# Recognizing a helix and sheet on a mobile element protein

A phenylalanine projects from a helix of the mobile element protein from Methanosarcinaceae, offering a binder an aromatic surface flanked by acidic side chains. Beside this helix lie strands with both polar and hydrophobic residues.

Target sequence: MGTNRPIKFRILELFLDGEEHWNYEIVSKIQEEYNMKRNYGRDSINFDIIELASGGMLKDVEQKVDEEGIYKKGFLLHKYVITDFGKVRGSDACLRYV

Starting minibinder, 81 residues: SNELNLSEENKKKIKQTIKEQKKQVGGDAEPKRAVLFSKGKRYILTAVFERKDGKEETIQTKIQLEANDDDEDSFSQYIIQ

The predicted pose of the binder on its target:
């Protein structure tokens, strides 16, 4: 069994270290943990990250164009860090999914 | 990546949303780039703004658009001209 957490809660948990993470690093890790190796899974996870940012739980702190195709060539890559609100939401999620 | 054919109505909604984002960023920021991402009927517009000193700021906003008949998840990039 990969994990019993919903994907968005696991994404927040990965950011609880307070460090900056590129979207593609988080996507890759979630793909492995949830066995979502195909492009649909990749894009779905990235959308979840973007939703967390639009909800104020992650802050976009750096951008670059994916010229080498690490994720999708020509795509805008984003580096995020957890916000204070995200820390509260992420900590509550960890307590509820043991 | 697949290019999304945007209706004139959706283009208008995107331009309106970027105007609202510009107000939120404030100051001398001007839109540099926008990317539309979709999953089913859900859309998020990510816009990058650039200030006169070259500093960039990014905002993600949920946006309501009229969906095409396609129901596949997709990524699209819409560059501000």
């Amino acid at each position: 069994m990969g994990t019993n957490r919903p994907i968005k809660f696991r994404i927040l948990e990965l950011f609880l270290d307070g460090e900056e993470h590129w979207n593609y690093e988080i996507v890759s890790k979630i793909q492995e943990e949830y066995n979502m190796k195909r492009n649909y899974g990749r894009d779905s996870i990235n959308f979840d990250i973007i939703e967390l940012a639009s909800g104020g739980m992650l802050k976009d702190v750096e951008q670059k164009v994916d010229e080498e195709g690490i994720y999708k060539k020509g795509f805008l890559l984003h580096k995020y860090v957890i916000t204070d609100f995200g820390k509260v939401r992420g900590s509550d999620a960890c307590l509820r999914y043991v | 990546s697949n290019e999304l054919n945007l209706s004139e109505e959706n283009k208008k909604k995107i331009k309106q949303t970027i105007k609202e984002q510009k107000k939120q960023v404030g100051g001398d920021a001007e839109p540099k780039r926008a990317v539309l991402f979709s999953k089913g009927k859900r859309y998020i517009l990510t816009a990058v703004f650039e200030r006169k000193d070259g500093k960039e700021e990014t905002i993600q906003t949920k946006i309501q658009l009229e969906a095409n008949d396609d129901d596949e998840d997709s990524f699209s990039q819409y560059i501000i001209q």

That phenylalanine is the target's Phe47, and the binder surrounds it with Phe37, Lys39, Arg42 and Ile44. All structures and outcomes here are computed predictions, untested by experiment.

## The helix and its borders

The first mutant, R33V/D73V, replaces an arginine resting on target Leu76 and a loop aspartate hydrogen-bonded to target Tyr40. Following these mutations, the binder is predicted to bind about as strongly as before. Val33 hardly reaches the leucine, Val73 lies against target Tyr40 and Ser44, and binder Lys39 gains a salt bridge to target Asp48. Gains and losses may cancel, and the starting sequence remains the working design.

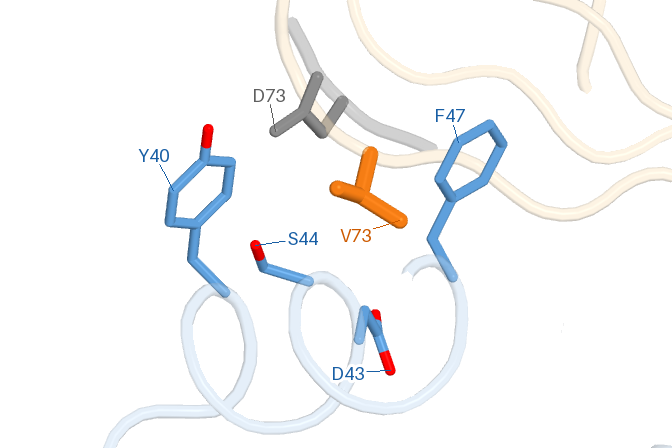
D73V beside target Tyr40 and Ser44, with the old side chain gray, the new one orange and target residues blue. Throughout, dashed lines are the polar contacts of just the one model drawn; some don't hold up in repeat predictions, and the text doesn't count them.

I44Y/Q60R alters the isoleucine covering target Phe47, Ile50 and Glu51, and a glutamine hydrogen-bonded to target Asp60. If these mutations were made, binding would probably be severely compromised. No reliable binding geometry emerges, perhaps because one or both larger side chains crowd the helix.

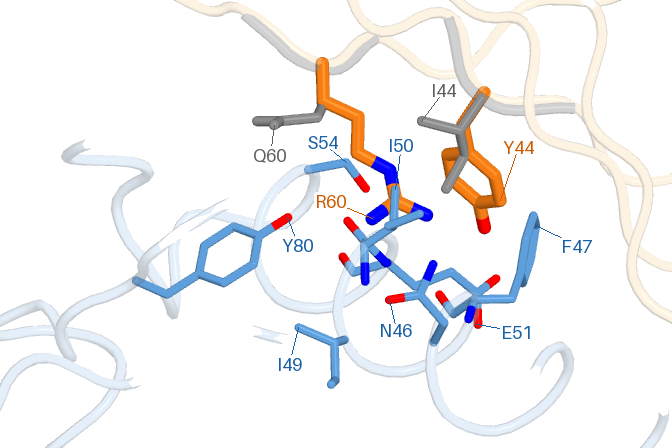
I44Y/Q60R overlaid on the working design's pose, near target Phe47, Ile50 and Ser54.

E56N/F75V changes a glutamate that grazes target Gln63 and a binder phenylalanine with no lasting contact. With both in place, predicted engagement is far better, and this becomes the working design. Asn56 hydrogen-bonds to target Gln63, while Val75 settles against target Tyr40, Asp43 and Ser44. The compact valine may fit where the ring could not, although neither mutation is tested alone.

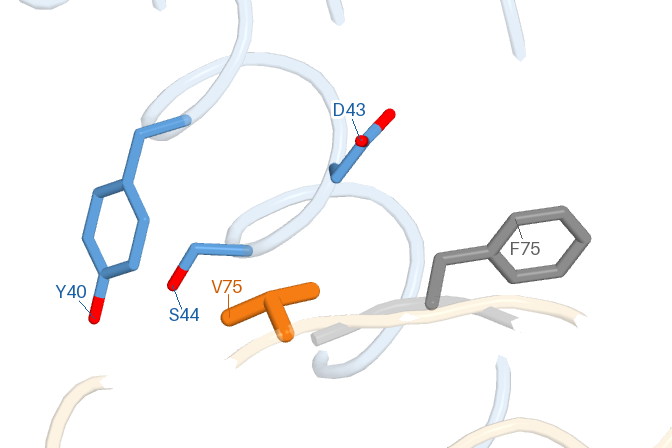
F75V near target Tyr40, Asp43 and Ser44, with the earlier binder overlaid on the new pose.

R42M/D73F replaces an arginine that touches target Phe47 and pairs with Glu51, and an aspartate now linked to target Tyr40 by a backbone hydrogen bond. Once they are made, the modelled interaction is badly undermined. The binder cannot be placed with confidence. The arginine's salt bridge may be worth more than any repulsion from nearby target Lys8.

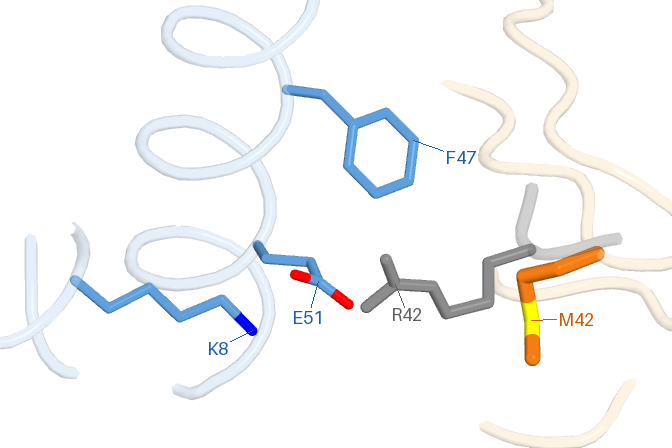
R42M overlaid on the working design's pose, near target Lys8, Phe47 and Glu51.

D73S/I79T changes the same aspartate and an isoleucine lying against target Phe75. This mutant is expected to bind worse. Ser73 only brushes target Tyr40 and Thr79 has no steady partner, so lost hydrophobic cover is a plausible cause.

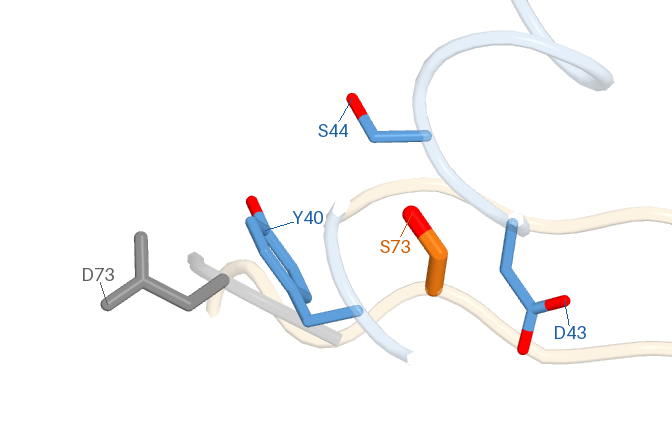
D73S near target Tyr40, Asp43 and Ser44, with the earlier binder overlaid on the new pose.

## Around the target's Phe47 and Phe75

F37W/I79Q enlarges the ring touching target Phe47 and Ile50 and again replaces the isoleucine on target Phe75. Following this pair, predicted binding is much weaker. Trp37 additionally reaches target Asn46, but Gln79 makes no lasting contact, and contacts with target Ala53, Ser54 and Gln63 lapse elsewhere. The bulky indole may shift the binder's sheet, compounding the isoleucine's loss.

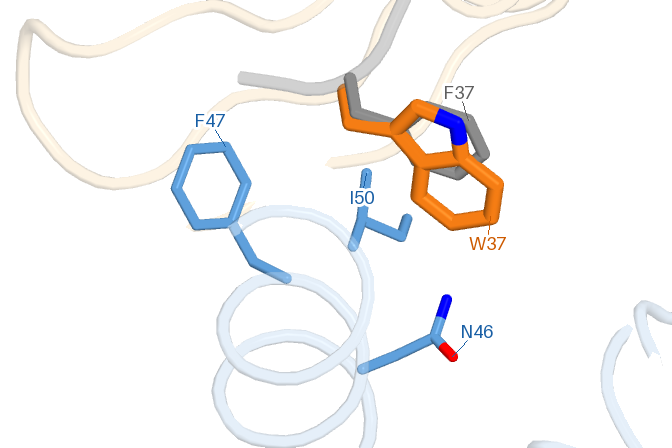
F37W beside target Asn46, Phe47 and Ile50.

R42Y/Q77Y substitutes tyrosines for the arginine paired with target Glu51 and a glutamine resting on target Phe75. If these were made, binding would probably suffer greatly. No dependable pose remains to explain why, though this mutant shares with R42M/D73F the removal of a salt-bridging charge.

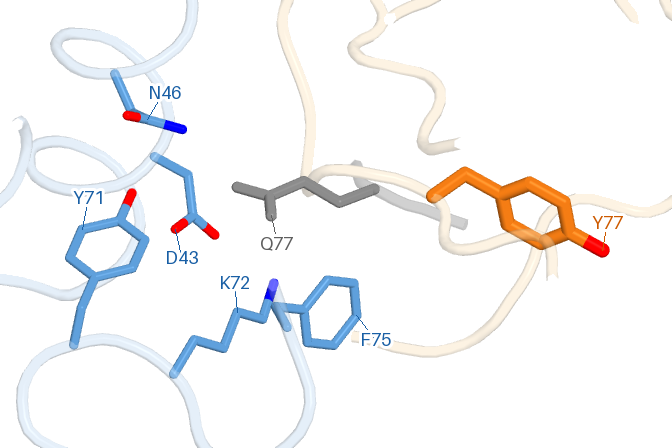
Q77Y overlaid on the working design's pose, near target Asp43, Tyr71 and Phe75.

## Where the target's strands meet its helix

V48L/Q60H changes a valine that just reaches target Gln63 and Leu76, and the glutamine contacting target Ala53, Ser54 and Asp60. With these in place, the target is predicted to be engaged better, and both are carried forward. Leu48 lies against target Gln63, Lys64 and Leu76. His60 touches target Ile50 and Ser54 and hydrogen-bonds to its Asp60 and Tyr80. Both leucine's longer reach and histidine's two ring nitrogens may contribute.

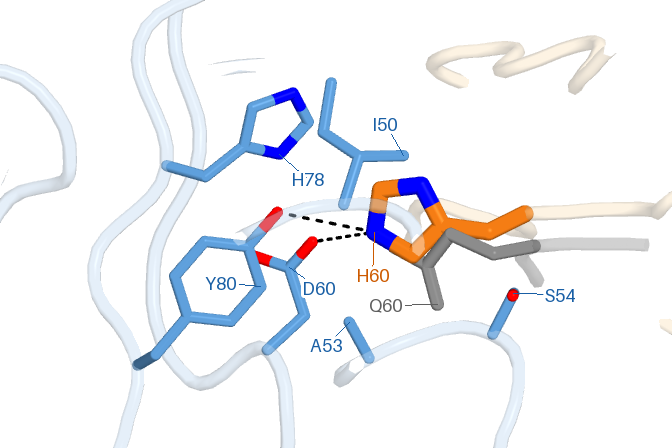
Q60H among target Ile50, Ser54, Asp60 and Tyr80.

V35I/S38A modifies a valine on target Phe75 and Leu76 and a serine at the fringe of target Phe47. Once these are made, the computed interaction is essentially preserved. The new residues keep the same partners, as seems reasonable for such modest changes, and neither is retained.

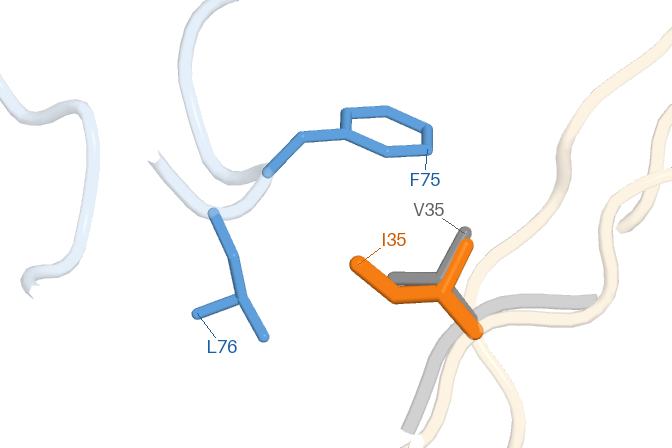
V35I beside target Phe75 and Leu76.

F37H/N56E exchanges the ring on target Phe47 and Ile50 and restores glutamate where asparagine bonds to the backbone of target Gln63. Better binding is predicted, and the mutant becomes the working design. His37 keeps both partners, Glu56 makes a backbone hydrogen bond with target Gln63, and binder Thr58 regains a hydrogen bond to that residue. A smaller ring may let the sheet settle better, but the contacts do not establish which mutation helps.

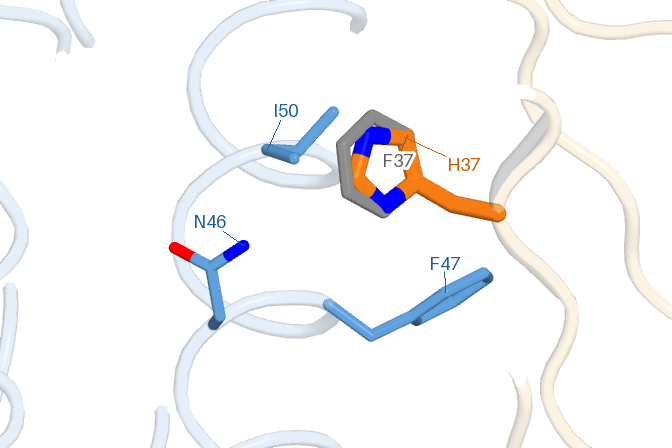
F37H beside target Asn46, Phe47 and Ile50.

## Polar contacts across the site

K39F/Q77D replaces a lysine bonded to target Ser44 and Asp48, and a glutamine now hydrogen-bonded to target Asp43 and Tyr71. Following these mutations, the binder is expected to bind far more weakly. Phe39 spreads over target Tyr40, Asp43, Ser44 and Phe47 but cannot form the salt bridge, while Asp77 keeps only target Phe75. Added packing apparently fails to repay the lost polar bonds, and target Asp43 may repel the new carboxylate.

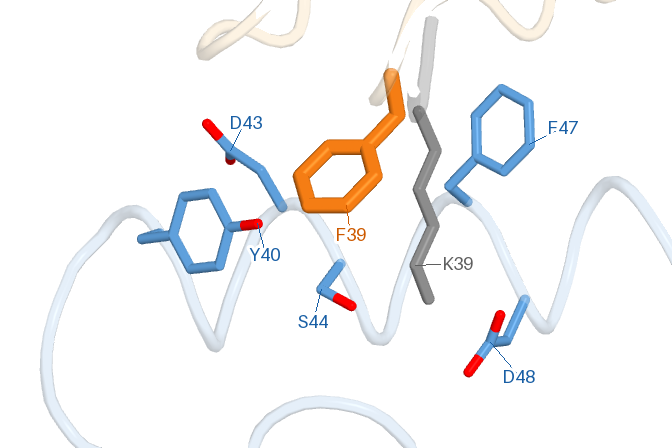
K39F among target Tyr40, Ser44, Phe47 and Asp48.

R33K/T58A alters an arginine bonded to the backbone of target Gly74 and a threonine touching target Asp60, Gln63 and His78. If both were made, binding would probably be little affected, so the working design stands. Lys33 keeps the backbone bond and touches target Phae75's neighbour Leu76 as well as the ring itself, while Ala58 touches only target Gln63. The threonine hydroxyl appears dispensable.

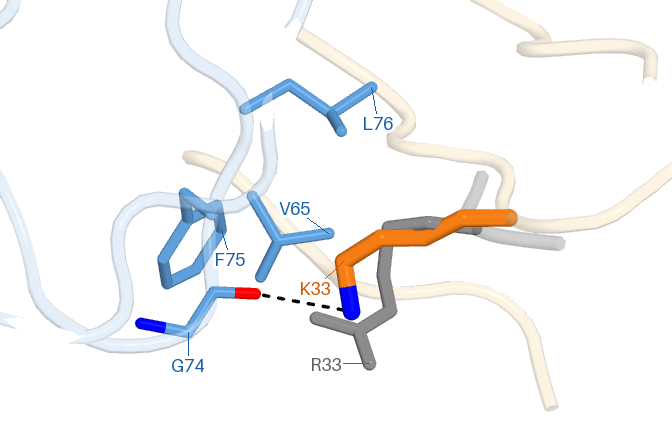
R33K beside target Gly74, Phe75 and Leu76.

N10D/T58A trims the same threonine and changes a binder helix residue with no steady target contact. With this pair, modelled engagement is about equal to the working design's, and neither mutation is kept. Asp10 finds no partner and Ala58 again rests on target Gln63, supporting the inference that a small side chain suffices there.

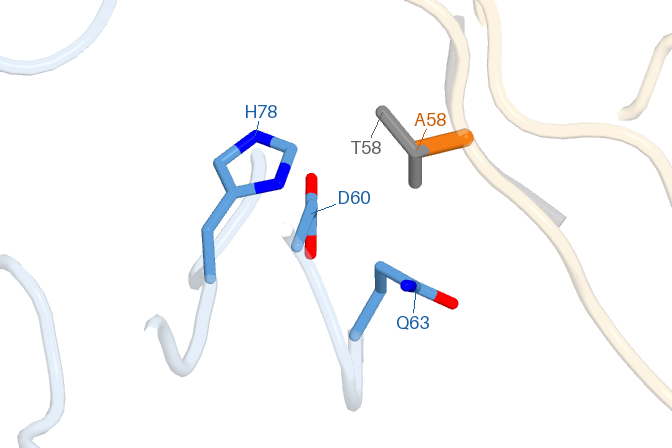
T58A beside target Asp60, Gln63 and His78.

V75M/Q77L changes the valine on target Tyr40, Asp43 and Ser44 and the glutamine bonded to target Asp43 and Tyr71. Once these are made, the predicted interaction weakens. Met75 merely skims target Asp43, and Leu77 scarcely meets target Phe75. Methionine may be too long to sit as valine does, and leucine's side chain cannot hydrogen-bond.

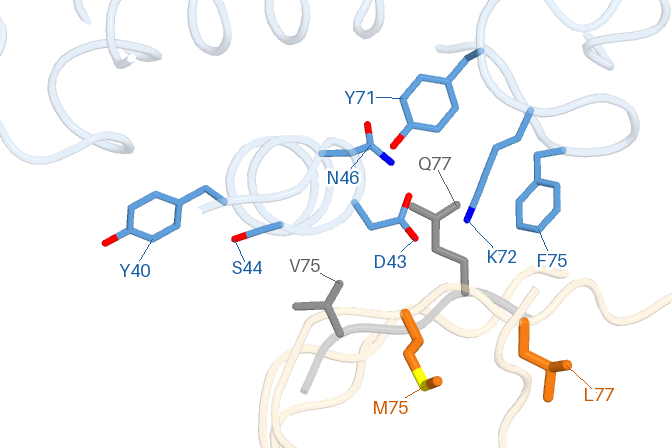
V75M/Q77L near target Tyr40, Asp43, Tyr71 and Phe75.

T58N/H60Y replaces the threonine bonded to target Gln63 and the histidine bridging target Asp60 and Tyr80. The expectation is poorer binding. Tyr60 hydrogen-bonds to target Asp60, His78 and Tyr80, while Asn58 retains only packing on target Gln63. The tyrosine's richer contacts do not explain the decline; either larger residue may disturb the strand's fit.

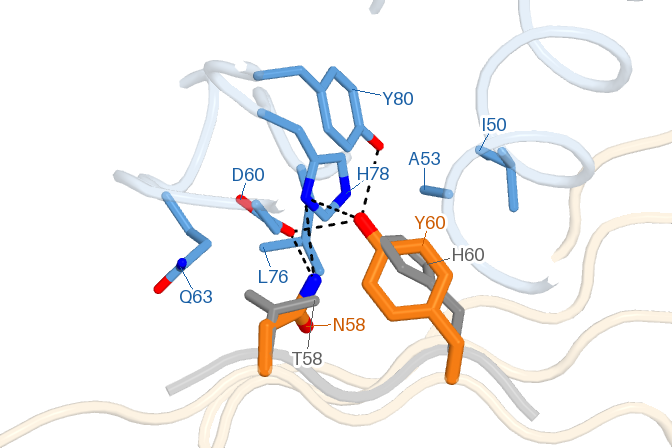
T58N/H60Y among target Asp60, Gln63, His78 and Tyr80.

S38I/T58N changes that threonine again, along with the serine grazing target Phe47. Following these mutations, computed binding is far weaker. No trustworthy pose results. Since alanine is tolerated at each position, added bulk at one or both is a possible cause.

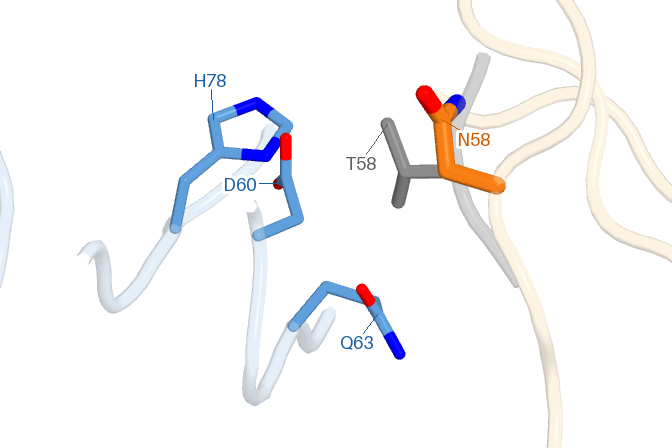
T58N overlaid on the working design's pose, near target Asp60, Gln63 and His78.

## The assembled interface

The best design carries F37H/V48L/Q60H/F75V, with position 56 back at glutamate. Its interface is confidently modelled, and its predicted binding is far better than that of the start.

Final sequence: SNELNLSEENKKKIKQTIKEQKKQVGGDAEPKRAVLHSKGKRYILTALFERKDGKEETIHTKIQLEANDDDEDSVSQYIIQ

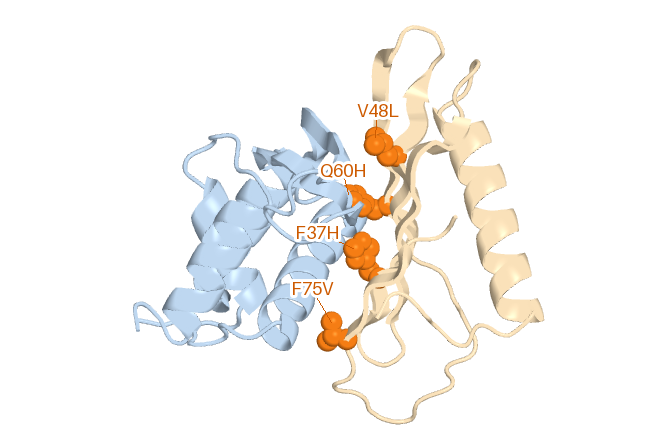
The final complex, with the target pale blue, the binder pale orange and side chains differing from the start as orange spheres.

Along the target's helix, the predictions favor moderate-sized side chains, His37 and Ile44, over target Phe47 and Ile50, bordered by positive Lys39 and Arg42 to pair with target Asp48 and Glu51. They also favor compact Val75 against target Tyr40 and the neutral amide of Gln77 between target Asp43 and Tyr71. Across the target's strands, they favor aliphatic Val35, Leu48 and Ile79 over the target's Phe75 and Leu76 patch, with His60 linking target Asp60 and Tyr80. Binder position 33 is more permissive, and positions 38 and 58 accept alanine.

The predictions disfavor enlarging binder positions 37, 38, 44, 58, 60 or 75, removing the charges at 39 or 42, replacing the amide at 77, or making 79 polar. Because every mutant changes two residues, each of these preferences remains an inference.